Designing a minibinder against a halobacterial Rieske domain

The target, a Rieske (2Fe-2S) iron-sulfur domain-containing protein from Halobacteria: MTRYKVATTDEFDGDGARVLVEIDGLEIAVFRVDGEYHALANYCVHQGGPLCEGKLTGKMSVGDDGVGWEYEADERYVVCPWHEWKFDVTTGRNVSDERYVTPTFDVTVEGEDVYVVR

The starting design, a 94-residue minibinder: SLFLRMRASLREYMRVIGLSEEQIREIEARGDRSEAHYVYFMMFYLAGRMRPRYRAVAAANPVKKARLQELAAIIVAQFAEFDEREREWYKRNQ

Structure prediction before any mutation:
Amino acid sequence: MTRYKVATTDEFDGDGARVLVEIDGLEIAVFRVDGEYHALANYCVHQGGPLCEGKLTGKMSVGDDGVGWEYEADERYVVCPWHEWKFDVTTGRNVSDERYVTPTFDVTVEGEDVYVVR
Amino acid sequence: SLFLRMRASLREYMRVIGLSEEQIREIEARGDRSEAHYVYFMMFYLAGRMRPRYRAVAAANPVKKARLQELAAIIVAQFAEFDEREREWYKRNQ
């Protein structure tokens, strides 16, 4: 397995923040939820939609300096933009039917550097 | 439409932080499956991947900082309206 540096921690502001990367032809999203990092394939197992580009349950607000915005998640689920299927970002499992699982990947943080293990 | 106004606001935000028209088109191509896909992708992409960039621009240029503050307020308000409409659609189609 190989570690890929994908981001720095300052790219994640608040829970629900996400960064999308491509590693060896696979799009992977890294989410920060409850102070921890989780990596999920950008692929909805329902019909192939771009799962990790969907909304998280929560809301957007203008950030502290007023120039950006941050997401305040109230749950750790991403909603596929095609058919409203919800997946837990920590496990990749569909909320309503756990037989549907999107691949997840380990994330490690060293100092300010965030790595995905693939 | 709300979508067209959001796209215009998001594009202007990207121009103020110094992205070229070519860079903007490349980013937008990643969110091109639907209006909802575009909006959610762009909101998260700018908040995350572009954070170091917009912070650097704001720190270096007070005029651009003020413009980004105006745009951020507009965009967040537009997103709240867009997201509410999407939630109502999902409620009807569950």

The site on the target takes in an acidic patch at Asp10, Glu11 and Asp13, a strand around Arg18, the region of Glu53 and Lys55, and a stretch from Met60 to Tyr71 with hydrophobic side chains such as Val67 and Trp69. The binder meets it mainly through its third and fourth helices. All structures and outcomes here are computed, not measured. Every replacement is made in the binder, on the running best, which at first is the starting design.

Trial 1. Problem: Binder Arg33, in a loop, rests against target Pro50 and Trp82. Rate R33E for its predicted effect on binding. Solution: Neutral, most likely, so the starting design stays. Glu33 only grazes those residues. Since the charge is also reversed, this arginine seems to contribute little here.

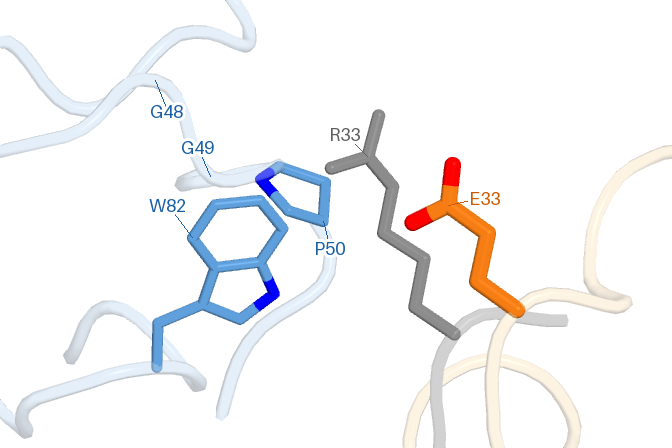
R33E near target Pro50 and Trp82, with the old side chain gray, the new one orange and the target's residues blue. These views use one predicted model apiece and draw its polar contacts as dashes; the text counts only contacts that most of the models share.

Trial 2. Problem: In helix 3, Met43 packs against target Met60 and Trp69 and hydrogen-bonds to Trp69 through its backbone, while Ala47 also touches Trp69. In the model, does M43W+A47I tighten or loosen the complex? Solution: Neither, as far as the prediction shows, and the pair is dropped. The variant cannot be placed reliably, so this is weak evidence that bulkier side chains fit.

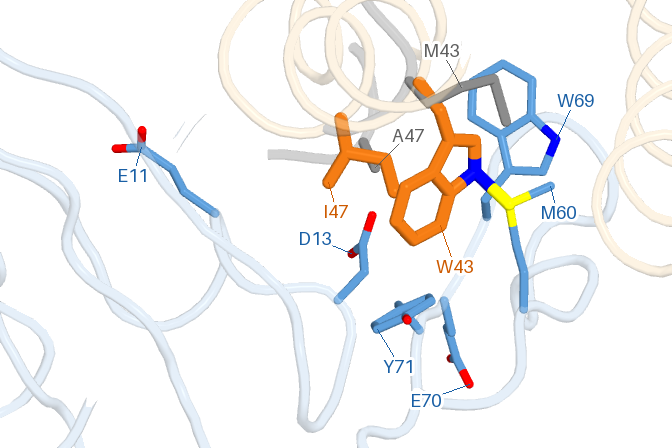
M43W+A47I with target Met60, Trp69 and Tyr71.

Trial 3. Problem: Ala47 touches target Trp69, and Tyr90 in helix 4 lies against target Lys55 and Glu84. Is A47R+Y90F predicted to compromise binding? Solution: No, it roughly matches the running best, which stays. Arg47 keeps the Trp69 contact, and it and binder Arg51 form salt bridges with target Glu70, but Phe90 hardly reaches its partners. Gains and losses may cancel.

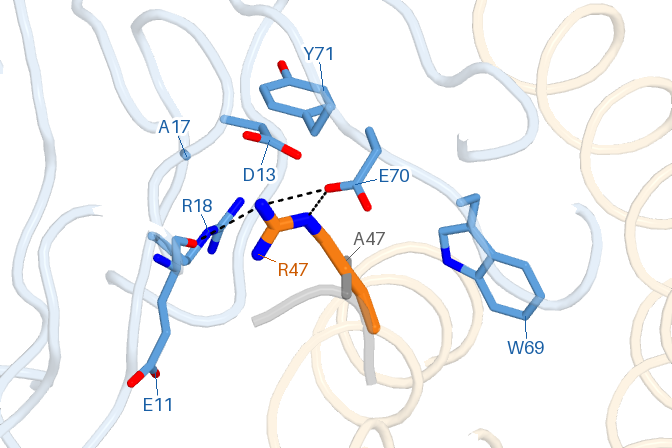
A47R with target Trp69, Glu70 and Tyr71.

Trial 4. Problem: Arg33 rests on target Pro50 and Trp82, and Gln69 in helix 4 on target Gly66 and Val67. Say whether R33K+Q69L raises predicted binding. Solution: It doesn't; the prediction is flat and neither is kept. Leu69 covers the same residues as glutamine, while Lys33 only brushes target Glu22. Position 33 again appears tolerant.

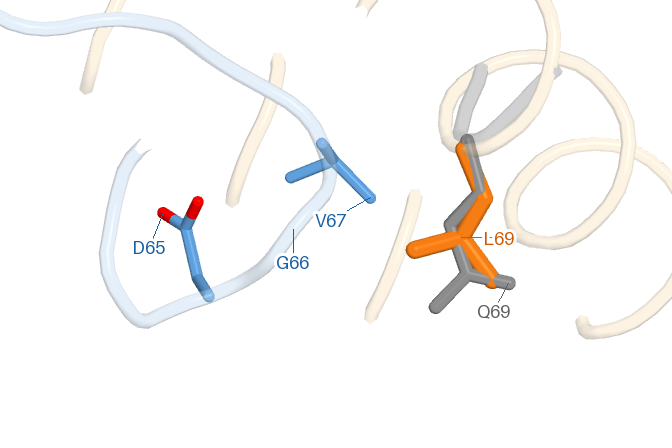
Q69L beside target Asp65, Gly66 and Val67.

Trial 5. Problem: In helix 3, Phe41 packs against target Leu20 and Glu53, while Arg51 touches target Glu11 and forms a salt bridge with Asp13. Is F41Y+R51K likely to strengthen modelled binding? Solution: No, it is probably neutral, and is set aside. The binder shifts, leaving Tyr41 without a stable partner and Lys51 just grazing target Glu70. The contacts do not explain why these losses cost so little.

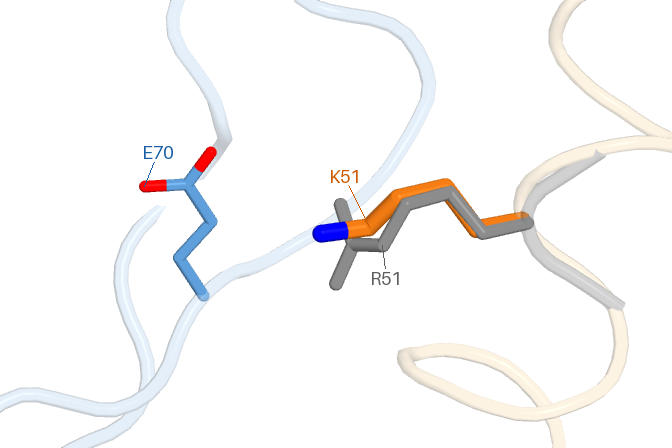
R51K near target Glu70.

Trial 6. Problem: Arg51 pairs with target Asp13 and touches Glu11, while Ala73 in helix 4 scarcely reaches target Val62. Rate the predicted effect of R51M+A73R. Solution: Neutral, most likely, and the running best is unchanged. Methionine cannot form a salt bridge, but the variant's placement is too uncertain to show what either new residue does.

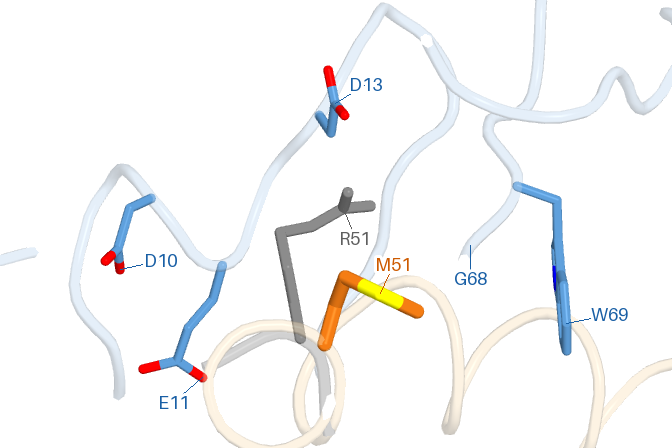
R51M with target Asp10, Glu11 and Asp13.

Trial 7. Problem: In helix 4, Ile75 packs against target Trp69, and Asp83 forms a salt bridge with target Lys55. Does I75M+D83A tighten or loosen the modelled complex? Solution: Neither, so it is not kept. Met75 still meets Trp69, and Ala83 has no lasting contact. The lost salt bridge may be dispensable, or offset by a new one between binder Arg33 and target Glu27.

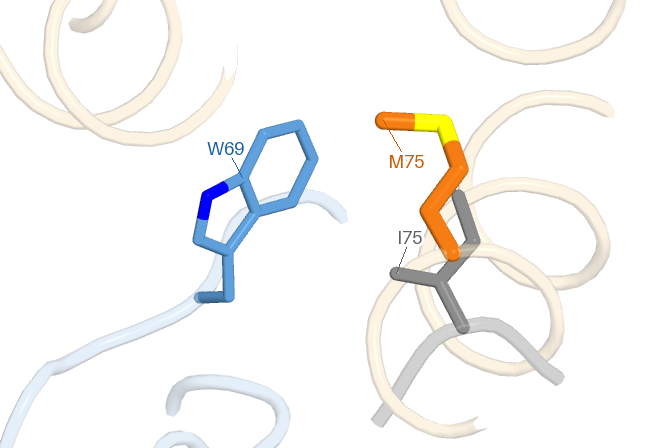
I75M beside target Trp69.

Trial 8. Problem: In helix 3, Tyr40 lies against target Lys55, while Arg49 pairs with target Glu11 and hydrogen-bonds to the backbone of Val6. Is Y40F+R49N predicted to compromise binding? Solution: No, it is a predicted improvement and becomes the running best. Phe40 stays on Lys55. Asn49 packs against target Val19 and Leu20 and hydrogen-bonds to the Leu20 backbone, while binder Arg30 gains salt bridges with target Glu27 and Glu53. A short amide may suit the strand better than a long arginine, though this trial alone cannot separate the replacements.

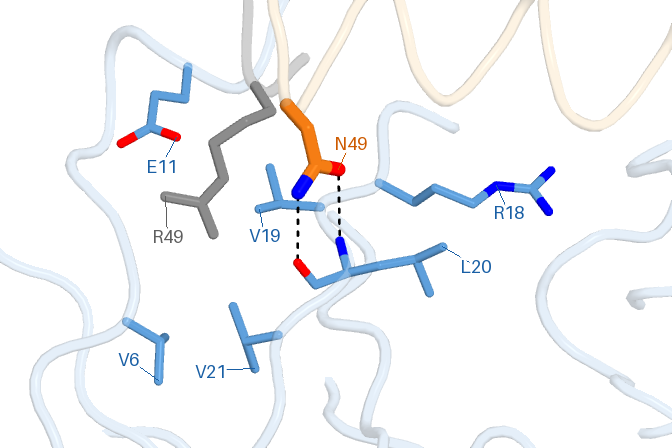
R49N with target Val6, Glu11, Val19 and Leu20.

Trial 9. Problem: Phe44 in helix 3 sits against target Arg18, Met60 and Tyr71, and Trp89 in helix 4 just brushes target Glu84. Say whether F44L+W89H raises predicted binding. Solution: It doesn't; it lowers it, and is discarded. No reliable placement emerges. Losing the well-packed phenylalanine ring is a plausible cause, but His89 could share the blame.

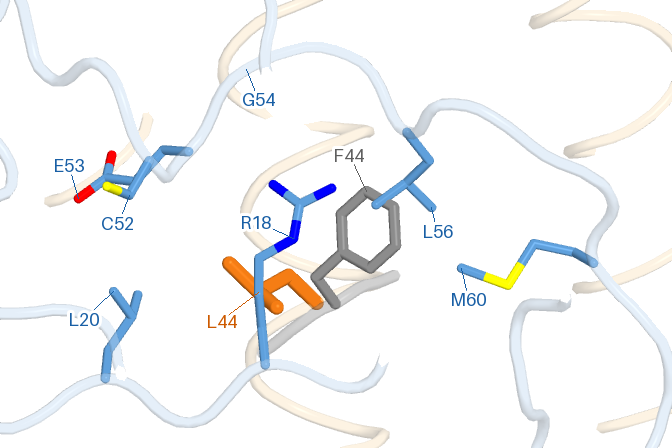
F44L with target Arg18, Leu56 and Met60.

Trial 10. Problem: Gln69 rests on target Gly66 and Val67. Is Q69N likely to strengthen modelled binding? Solution: No, it is probably neutral, and Gln69 stays. The shorter Asn69 exchanges that packing for a hydrogen bond to the Gly66 backbone, apparently an even trade.

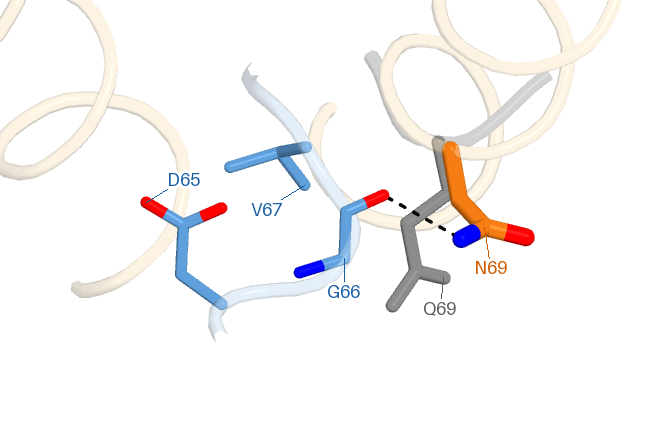
Q69N beside target Asp65, Gly66 and Val67.

Trial 11. Problem: Phe40 lies against target Lys55. Rate the predicted effect of F40Y. Solution: Beneficial, most likely, and it becomes the running best. Tyr40 packs on the same lysine, so the contacts do not explain the gain, though a hydroxyl may suit these polar surroundings. The design now differs from the start only by R49N, which therefore earns the credit for the earlier improvement.

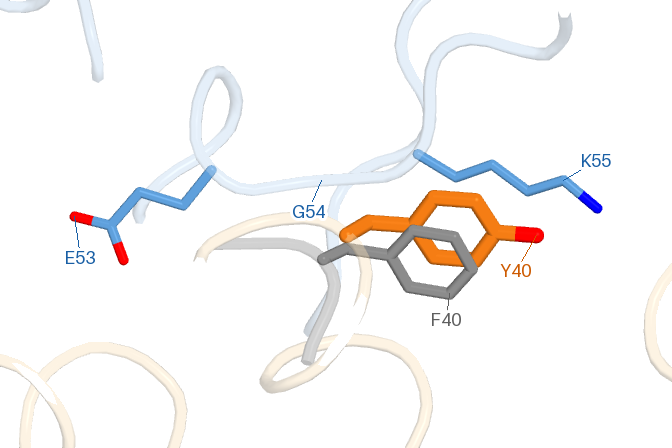
F40Y with target Glu53, Gly54 and Lys55.

Trial 12. Problem: Tyr40 packs against target Lys55. In the model, does Y40A tighten or loosen the complex? Solution: It loosens the modelled complex greatly, and Tyr40 stays. Ala40 holds no steady contact with the target. A broad ring, whether tyrosine or phenylalanine, can lie along the lysine's hydrocarbon stem, which a methyl group is probably too short to reach.

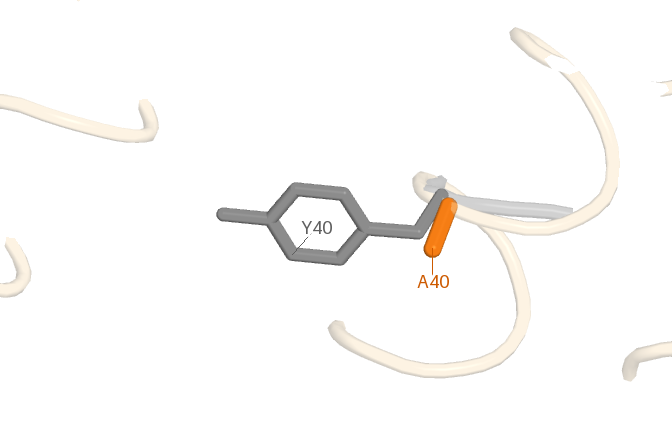
Y40A, with no target residue near enough to be drawn.

Trial 13. Problem: Ile75 touches target Trp69. Is I75F predicted to compromise binding? Solution: No, it about matches the running best and is not adopted. Phe75 reaches target Met60 as well as Trp69, but binder Val76 loses Trp69. With isoleucine, methionine and phenylalanine all accommodated, this position seems to accept varied hydrophobic shapes.

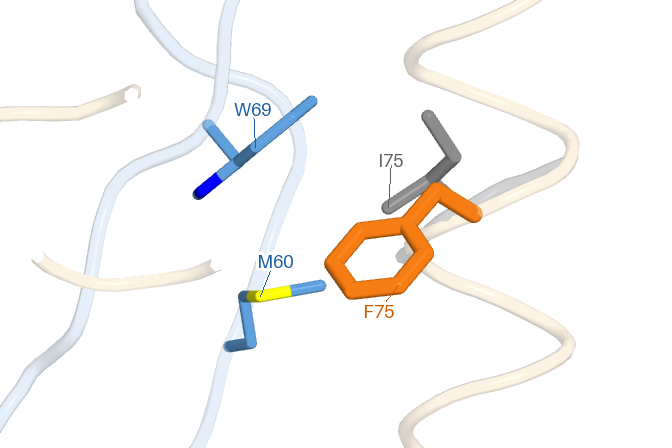
I75F with target Met60 and Trp69.

Trial 14. Problem: Arg30 in helix 2 forms salt bridges with target Glu27 and Glu53. Say whether R30Y raises predicted binding. Solution: It doesn't; it lowers it, so Arg30 stays. Tyr30 only skims Glu27. These carboxylates probably favor a long, positively charged partner, and a neutral ring cannot supply the charge.

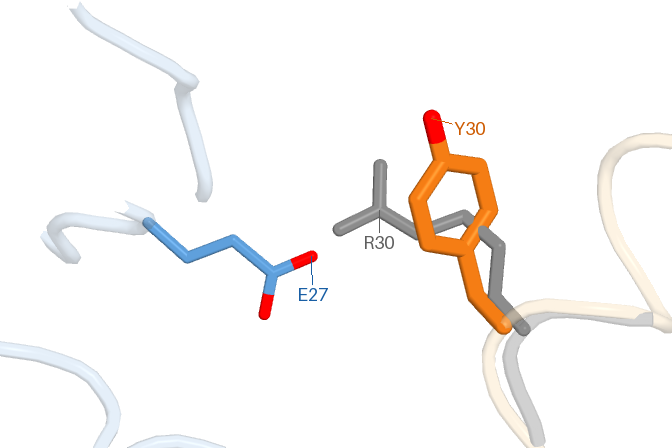
R30Y near target Glu27.

Trial 15. Problem: Arg30 pairs with target Glu27 and Glu53, and Phe44 packs against target Arg18. Is R30Q+F44Y likely to strengthen modelled binding? Solution: No, it probably weakens it, and is dropped. The binder shifts, Gln30 finds no stable partner, and Tyr44 only grazes target Tyr71. Binder His37 also loses its hydrogen bond to target Glu53. Removing the charge at position 30 could account for the decline, so the added hydroxyl cannot be judged separately.

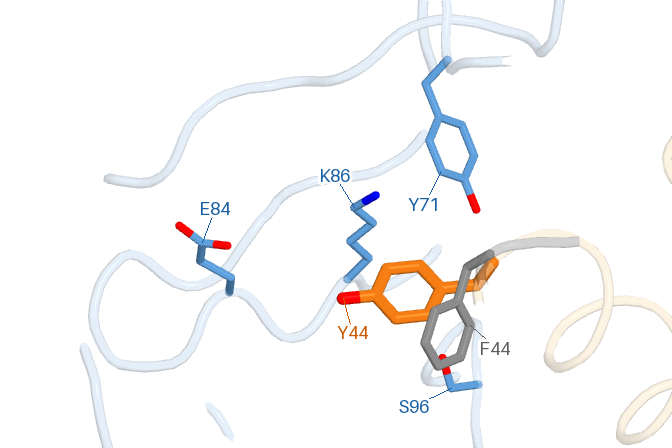
F44Y with target Tyr71, Glu84 and Lys86.

Trial 16. Problem: Pro52 in helix 3 touches target Glu11. Rate the predicted effect of P52K. Solution: Beneficial, most likely, and it is carried forward. Lys52 keeps that contact and adds a salt bridge with Glu11 and a hydrogen bond to target Thr8. Its positive charge probably complements the acidic patch, and removing proline may also ease the helix.

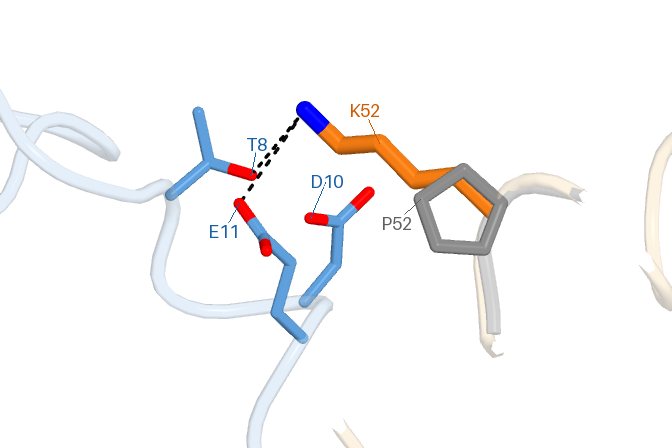
P52K with target Thr8, Asp10 and Glu11.

Trial 17. Problem: Met42 in helix 3 has no stable target contact. Gln69 rests on target Gly66 and Val67 and now hydrogen-bonds to the backbone of Asp65. Does M42N+Q69L tighten or loosen the modelled complex? Solution: It tightens the predicted complex and becomes the running best. Asn42 also lacks a partner, and Leu69 keeps the packing without the hydrogen bond. Elsewhere, binder Phe44 gains target Gly16 and Lys55, and binder Leu10 gains target Trp69, while Asn49 leaves target Val19 and Leu20. The benefit may come from this resettling. Neither replacement can claim it alone, and Q69L brought no predicted gain alongside R33K.

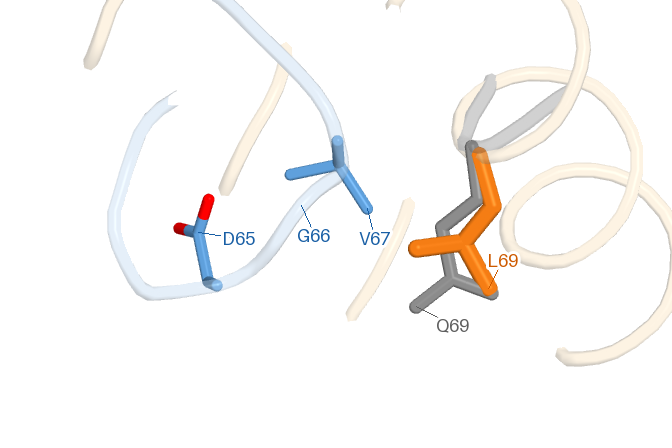
Q69L beside target Asp65, Gly66 and Val67.

Trial 18. Problem: Phe41 packs against target Glu53. Is F41L predicted to compromise binding? Solution: Yes, it compromises it in the model, and Phe41 stays. Leu41 still touches Glu53, but the recent gains at binder Phe44 and Leu10 disappear as Asn49 returns to target Val19 and Leu20. An aromatic ring here may help seat the helix, which would fit the neutral result with tyrosine, although that came in a shifted complex.

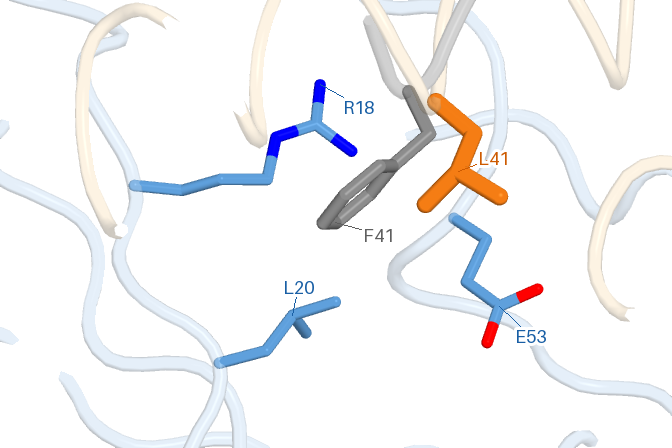
F41L with target Arg18, Leu20 and Glu53.

Trial 19. Problem: Phe41 touches target Glu53, and Phe44 nestles among target Gly16, Arg18, Lys55, Leu56, Met60 and Tyr71. Say whether F41R+F44K raises predicted binding. Solution: It doesn't; it lowers it sharply, and is discarded. Arg41 has no steady partner, Lys44 sits near the like charge of target Arg18, and binder Arg30 loses its salt bridge with Glu53. Lost aromatic packing and charge repulsion probably combine, in unknown shares.

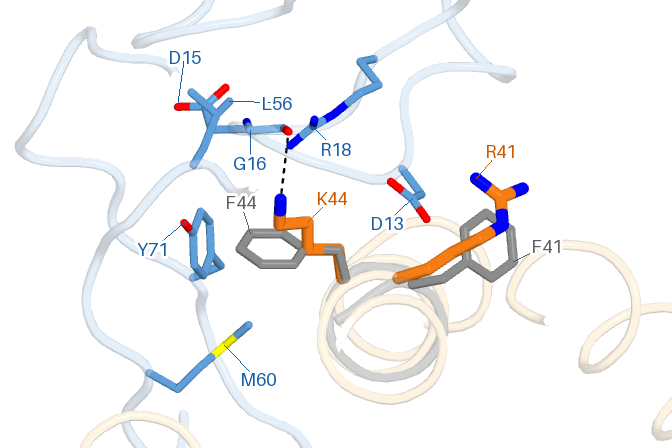
F41R+F44K with target Arg18, Leu56, Met60 and Tyr71.

The best design overall comes from trial 17 and carries M42N+R49N+P52K+Q69L. It is predicted to bind far better than the start, with a confidently modelled interface. Its sequence is: SLFLRMRASLREYMRVIGLSEEQIREIEARGDRSEAHYVYFNMFYLAGNMRKRYRAVAAANPVKKARLLELAAIIVAQFAEFDEREREWYKRNQ

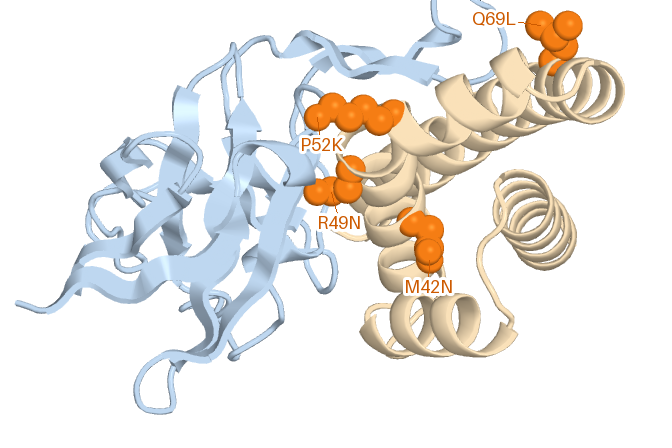
The final complex, with the target pale blue, the binder pale orange and the side chains that differ from the start as orange spheres.

For this target, the predictions favor aromatic side chains along binder helix 3: tyrosine at 40 against target Lys55, phenylalanine at 41 against Glu53, and phenylalanine at 44 among Arg18, Leu56, Met60 and Tyr71. Position 44 is only ever changed alongside another, so its case is less direct. Binder Leu10, Tyr13, Met43, Leu46, Ala47, Ile75 and Val76 surround target Trp69 with largely hydrophobic packing, though most are not tested singly.

The predictions also favor positive charge facing the target's acidic groups, with Arg30 at Glu27 and Glu53, and Lys52, which in the final model pairs with Asp10 and Asp13. Position 49 does better with asparagine than arginine, and Asn49 ends up hydrogen-bonded to the backbone of target Glu11 and Arg18. Asn42 and Leu69 are supported only as a pair, while positions 33 and 75 appear flexible in what they accept. The changes the predictions disfavor are shrinking the rings at 40 or 41, removing the charge at 30, and putting positive charges at 41 and 44 together, the latter beside target Arg18.